# Side-chain substitutions in a minibinder against a PadR-family regulator

The target was a PadR N-terminal domain-containing protein from Paenibacillaceae, a member of a family of bacterial transcription regulators. The binding site lay mainly on helices in the later part of the sequence, with contributions from nearby loops.

Target sequence: MYEIYVLGELMTGDKHGYMLQEILKNAGGPYRQISSGTLYPLLSRMVDHEWIHLRLDESGGGKRPRKIYGITDSGRKKFLDLMENPLEYNMDTEQIFHFKMVYFRYVPKKVRLACLEQYLIYLETNLKHVTDFEAEITFYKPEPEKQRLQLLRVLDHRKQMGMTNIEWIKNEMAAVNSEED

The starting minibinder, 69 residues long, met this site with its second and third helices and the loop between them.

Starting binder sequence: MSEIEKELLELVKKNISEDLSPETSKAVSEFTKKQADFLQGMPHSDEEIDLFTYYFLQIVKKIIEEMKQ

In silico complex, binder last:
């Protein structure tokens, strides 16, 4: 999951380990931060795969050397392959889509449109599941009523969010389709 | 079958003590799959999962009740 974000950030240039950690820590927003226990094993595996390289910056005048990470040619190829891979539909789909969208500038129009279309299908499928559950509750009227009415409000909020997201994606696909590549 | 669908079917077995006709069992299984797809398709908090699961069971009970008549 986070390989796209690591490689994407390094596409713009080498980064000190602490800067890369700070950027990745905040990748899921202020309330969903990646832990160091996840980040450093990930970076170590990516170095082992030779997608990124690690060098030491000794310019600190006798201080402990600072780690600097950079993307390799193999890593650039891996990044493009990850961007082209179809979205898997699961609990991580939204986060992966948003990671990819941040790096759309590195991929051709065809790849951007394919990703947007895959996410549209995801959103439409989820909206169907929400509306189906809403219909079941409305038909069967399970007890107790107060909690049922509150559940319907929760589902309505999800339905409205889904409809808004679908509209945004359709508009974005139209905009991308009109762009020069 | 998804892991979520398996878990929901086990929950039905724990909370529904009666033997079901083939027709009722099929209706419950079909509803269970729809609920599993709903739960699998997007992130939910633990509190939301508890709420959805509670109402899943209440609807299962309604299906069983209605199909007895």
């Amino acid at each position: 999951m986070y390989e796209i974000y690591v490689l994407g950030e390094l596409m713009t240039g080498d980064k000190h380990g602490y800067m890369l950690q700070e950027i990745l820590k905040n990748a899921g927003g202020p309330y969903r931060q990646i832990s160091s226990g996840t980040l450093y094993p990930l970076l170590s595996r990516m170095v082992d795969h030779e997608w990124i390289h690690l060098r030491l910056d000794e310019s600190g005048g006798g201080k402990r050397p600072r780690k600097i990470y950079g993307i390799t040619d193999s890593g650039r190829k891996k990044f493009l392959d990850l961007m082209e891979n179809p979205l898997e539909y699961n609990m991580d789909t939204e986060q992966i889509f948003h990671f990819k969208m941040v790096y759309f500038r590195y991929v051709p129009k065809k790849v951007r449109l394919a990703c947007l279309e895959q996410y549209l299908i995801y959103l439409e499928t989820n909206l169907k599941h929400v509306t189906d559950f809403e219909a079941e509750i409305t038909f069967y009227k399970p007890e107790p009523e107060k909690q049922r009415l509150q559940l319907l409000r929760v589902l309505d909020h999800r339905k409205q969010m889904g409809m808004t997201n679908i509209e945004w994606i359709k508009n974005e696909m139209a905009a991308v389709n009109s762009e020069e590549d | 079958m998804s892991e979520i669908e398996k878990e929901l079917l086990e929950l039905v077995k724990k909370n529904i003590s009666e033997d079901l006709s083939p027709e009722t069992s099929k209706a419950v299984s079909e509803f269970t799959k729809k609920q599993a797809d709903f739960l699998q398709g997007m992130p939910h908090s633990d509190e939301e999962i508890d709420l959805f699961t509670y109402y899943f069971l209440q609807i299962v009970k309604k299906i069983i009740e209605e199909m007895k008549q």

All structures and binding effects described here were predicted by computation, not measured. Each mutant carried one substitution in the current lead, the best design up to that point, and was compared with it.

## His44Phe

The binder was altered by His44Phe, and its predicted grip on the target tightened. In the binder's loop, His44 had both hydrogen-bonded to the target's Arg158 and rested against it. Phenylalanine kept only the packing, while the backbone of neighboring Pro43 gained a hydrogen bond to Arg158. Aromatic rings pair well with arginine's flat, charged end, which may explain the gain. This mutant became the current lead.

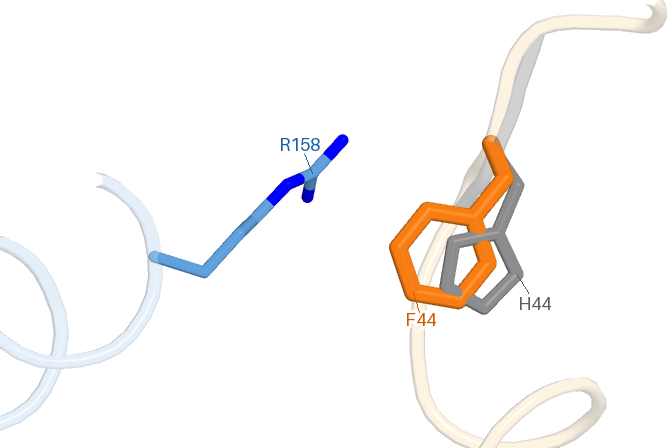
His44Phe beside Arg158, with the old side chain in gray, the new one in orange and the target in blue. These views use one predicted model apiece and draw its polar contacts as dashes; the description keeps to bonds found in a majority of the models.

## Gln35Leu

The predicted affinity conferred by Gln35Leu trailed far behind that of the current lead. Gln35, in the second helix, had lain against the target's Phe133. Leucine might seem a natural partner for that ring, yet the mutant could not be placed reliably on the target. The original contact did not explain why.

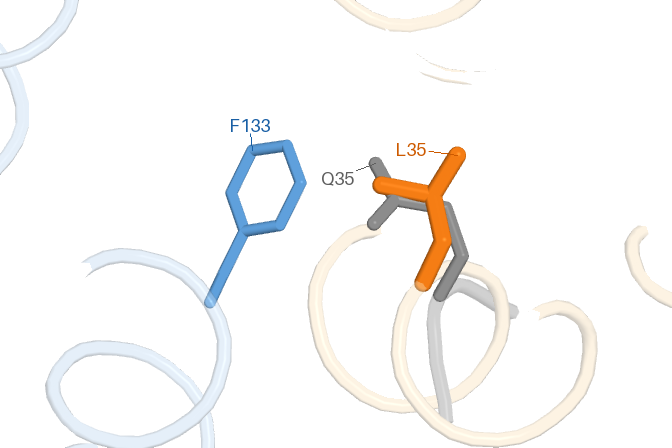
Gln35Leu with the target's Phe133.

## Glu66Ile

For Glu66Ile, the computed binding verdict was neutral. Near the end of the third helix, both side chains leaned on the target's Tyr140, suggesting that this contact did not require a charge. With no clear gain, Glu66 stayed.

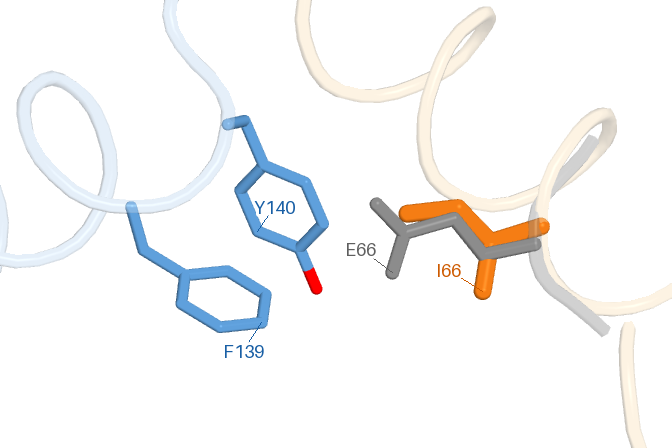
Glu66Ile near the target's Phe139 and Tyr140.

## Phe38Leu

With Phe38Leu, predicted binding suffered severely. Phe38 had reached from the second helix into a cluster formed by the target's His129, Val130, Phe133 and Leu155. No dependable binding arrangement emerged with leucine, which is also hydrophobic but perhaps too small to span that surface.

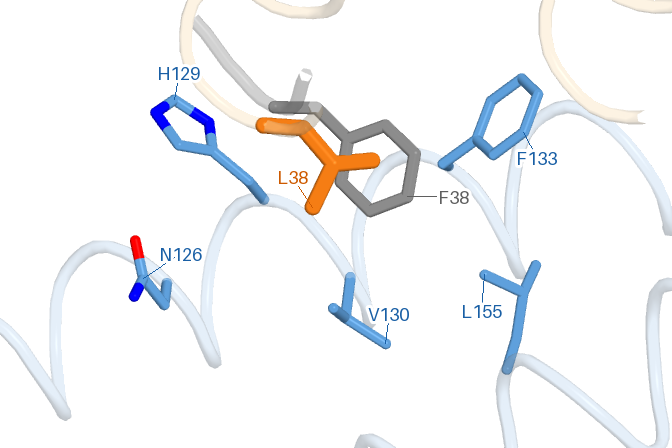
Phe38Leu among the target's Asn126, His129, Val130, Phe133 and Leu155.

## Phe44Leu

Phe44Leu greatly loosened the binder's modelled grip. The loop lost the ring that had rested on the target's Arg158, and the binder's position became uncertain. Histidine and phenylalanine both offer a flat face and leucine does not, so hydrophobicity alone appeared insufficient here.

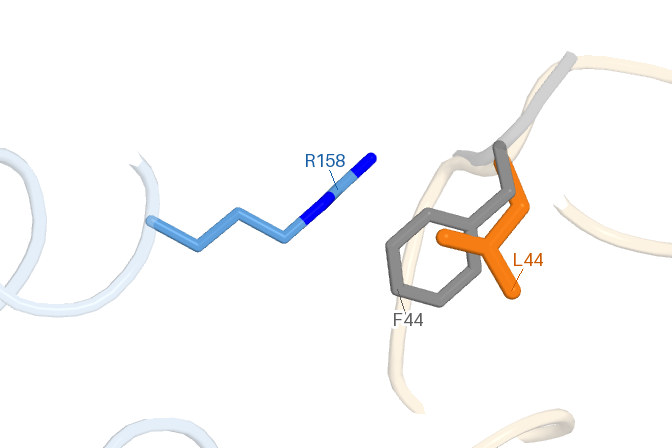
Phe44Leu beside the target's Arg158.

## Phe38Met

The affinity expected from Phe38Met fell short of the current lead's. Methionine still touched the target's His129, Val130 and Phe133, but no longer Leu155. Its flexible chain may have imitated the ring better than leucine had, without filling the same space. Phe38 was retained.

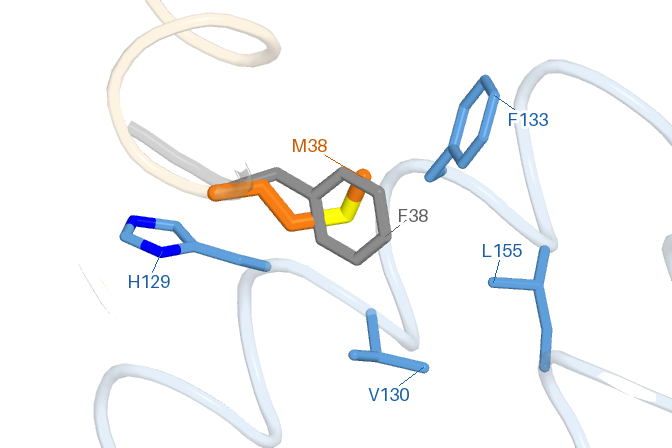
Phe38Met with the target's His129, Val130, Phe133 and Leu155.

## Phe52Thr

The predicted verdict on Phe52Thr was unfavorable. From the third helix, Phe52 had touched the target's Phe133, Leu151, Val154 and Leu155, whereas threonine reached only Phe133. Although the binder's Met42 picked up a contact with the target's Arg158, a short, polar, β-branched residue probably suited this greasy patch and its own helix poorly.

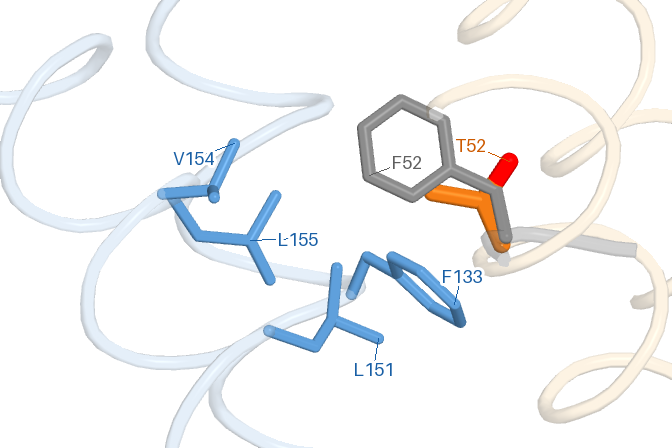
Phe52Thr facing the target's Phe133, Leu151, Val154 and Leu155.

## Glu48Ile

Under Glu48Ile, computed binding deteriorated sharply. Glu48, in the third helix, had formed a salt bridge with the target's Arg158. Isoleucine cannot make that pairing, a likely reason why the model found no convincing complex.

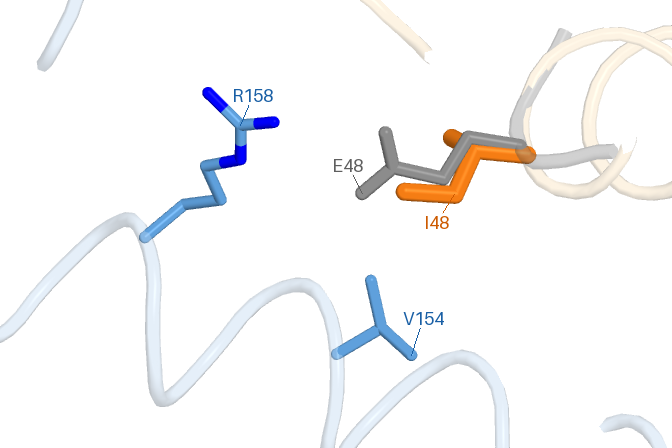
Glu48Ile laid onto the earlier design's pose, near the target's Val154 and Arg158.

## Phe44Asp

Phe44Asp left the binder with a much weaker predicted hold. An acid could in principle pair with the target's Arg158, but exchanging the packed ring for one left the docking unresolved. Like the leucine result, this suggested that the loop position needed a ring.

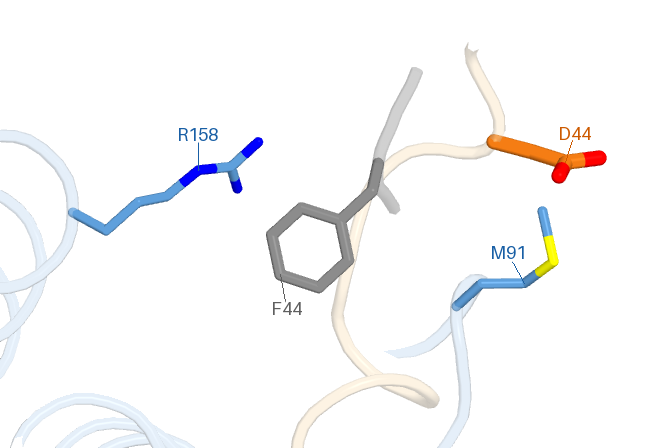
Phe44Asp laid onto the earlier design's pose, near the target's Met91 and Arg158.

## Gly41Arg

The modelled affinity with Gly41Arg exceeded that of the current lead. At the end of the second helix, glycine had offered only backbone hydrogen bonds, to the target's Tyr122 and Asn126. Arginine kept the bond to Tyr122, used its side chain to bond with Asn126 and the Tyr122 backbone, and lay against Thr125 and His129. A long hydrogen-bond donor seemed to suit this polar surface.

Elsewhere, the binder's Lys34 gained a salt bridge to the target's Asp132, and its Gln40 and Pro43 engaged the target's Met91. Binder Phe38 lost touch with Leu155, and Pro43 gave up its bond to Arg158. The mutant became the current lead, carrying Arg41 and Phe44.

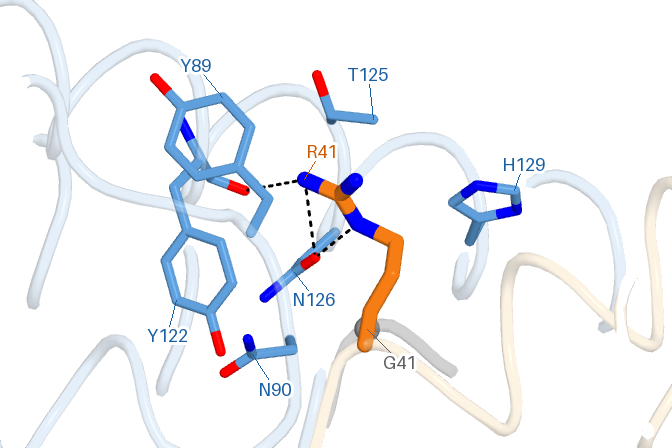
Gly41Arg with the target's Tyr89, Asn90, Tyr122, Thr125, Asn126 and His129.

## Glu48Lys

For Glu48Lys, the modelled verdict was strongly unfavorable, and no trustworthy placement was found. The substitution removed the salt bridge to the target's Arg158 and put a like charge in its place, presumably exchanging attraction for repulsion.

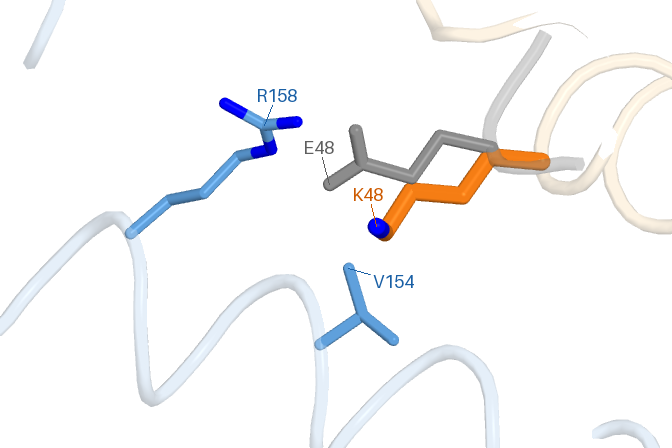
Glu48Lys near the target's Val154 and Arg158.

## Phe52Met

With Phe52Met, predicted binding improved. Methionine kept the contact with the target's Phe133 but not those with Leu151, Val154 and Leu155. Meanwhile, the binder's Pro43 regained its backbone bond to Arg158, Tyr55 settled against the target's Pro144, and Glu66 hydrogen-bonded to the target's Tyr140.

Threonine had lost the same contacts and fared worse, albeit in an earlier lead, so contacts at this position could not explain both results. A flexible, nonpolar, helix-friendly methionine may have let the surrounding interface seat better. Met52 was carried forward in the current lead.

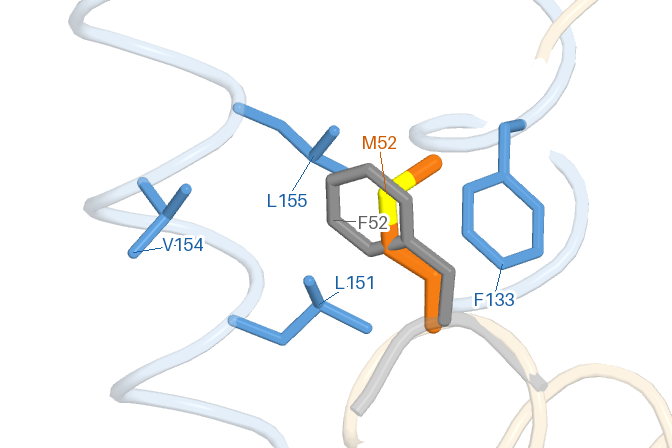
Phe52Met facing the target's Phe133, Leu151, Val154 and Leu155.

## Glu48Arg

The binder was altered by Glu48Arg, and its computed grip slackened drastically. Glutamate had rested on the target's Val154 while pairing with Arg158; with arginine, the binding mode was left in doubt. Since neutral isoleucine had also fared badly, loss of the salt bridge seemed the common cause, with repulsion a possible added cost.

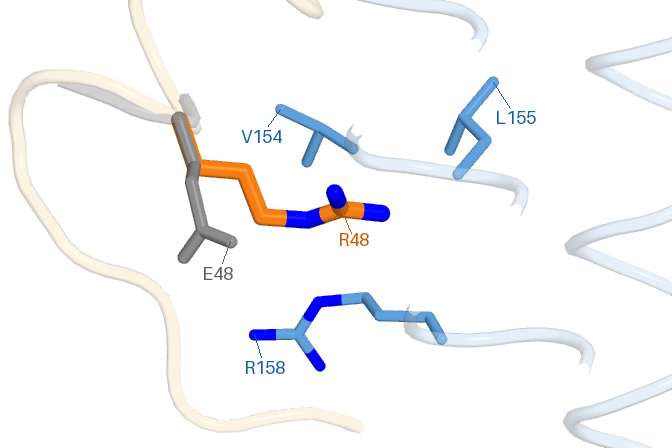
Glu48Arg laid onto the earlier design's pose, near the target's Val154, Leu155 and Arg158.

## Phe56Leu

The predicted affinity conferred by Phe56Leu was far below the current lead's, and the mutant had no well-defined position on the target. Phe56, in the third helix, had only grazed the target's Phe133, so direct contact hardly accounted for the loss. The ring may instead have supported the binder's own helical packing.

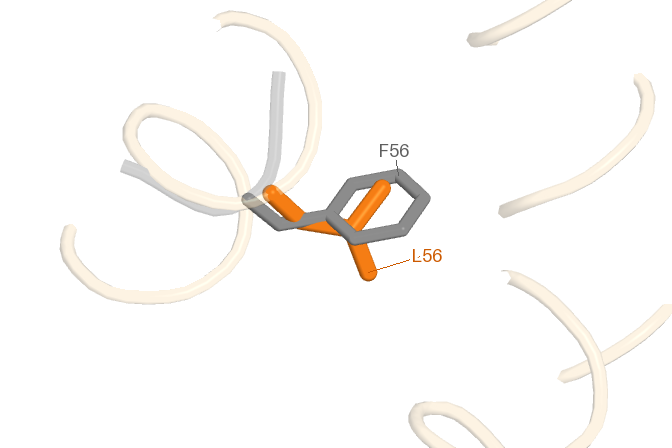
Phe56Leu, with no target residue close enough to be drawn.

## Arg41Glu

The computed verdict on Arg41Glu was heavily unfavorable. Glutamate kept the backbone bond to the target's Tyr122, touched Tyr89 and hydrogen-bonded to His129. However, arginine's side-chain bonds to Asn126 and the Tyr122 backbone disappeared, as did its packing on Thr125 and Asn126, and the binder's Pro43 left the target's Met91. The new contacts apparently could not replace a long donor, so Arg41 stayed.

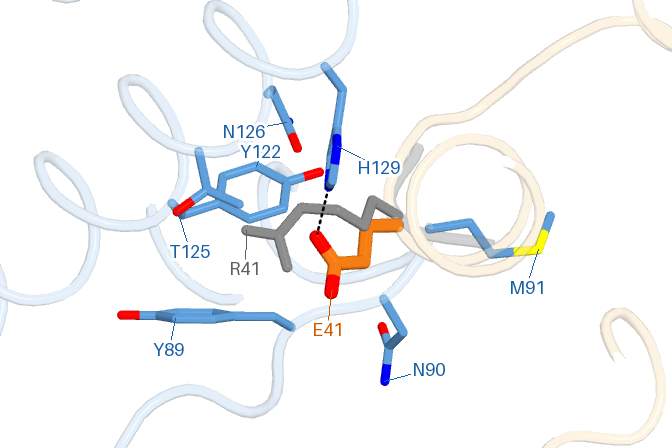
Arg41Glu with the target's Tyr89, Asn90, Met91, Tyr122, Thr125, Asn126 and His129.

## The resulting design

The best design combined His44Phe, Gly41Arg and Phe52Met. It was predicted to bind far better than the starting binder, with a confidently modelled interface.

Final binder sequence: MSEIEKELLELVKKNISEDLSPETSKAVSEFTKKQADFLQRMPFSDEEIDLMTYYFLQIVKKIIEEMKQ

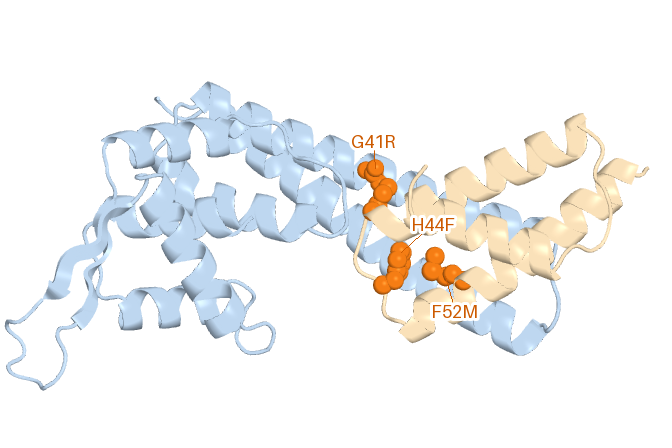
The whole final complex, with the target in pale blue, the binder in pale orange and the side chains that differ from the start as orange spheres.

## What this target wants from a binder

The predictions favored meeting the target's Arg158 with both an acid at binder position 48 and an aromatic ring at 44. They favored phenylalanine at 38 for the cluster around the target's Val130 and Phe133, and arginine at 41 for the polar surface around Tyr122 and Asn126. At 52, methionine was preferred even to phenylalanine, which touched more of the target.

The binder's Tyr55 and Ile59 also made broad contact, from the target's Glu136 to Leu151, but were never varied. Position 66 accepted either glutamate or isoleucine.

The predictions argued against isoleucine or a positive charge at 48, leucine or aspartate at 44, smaller hydrophobic residues at 38, glutamate at 41 and threonine at 52. They also favored keeping Gln35 and Phe56, where leucine was costly despite how little either residue touched the target.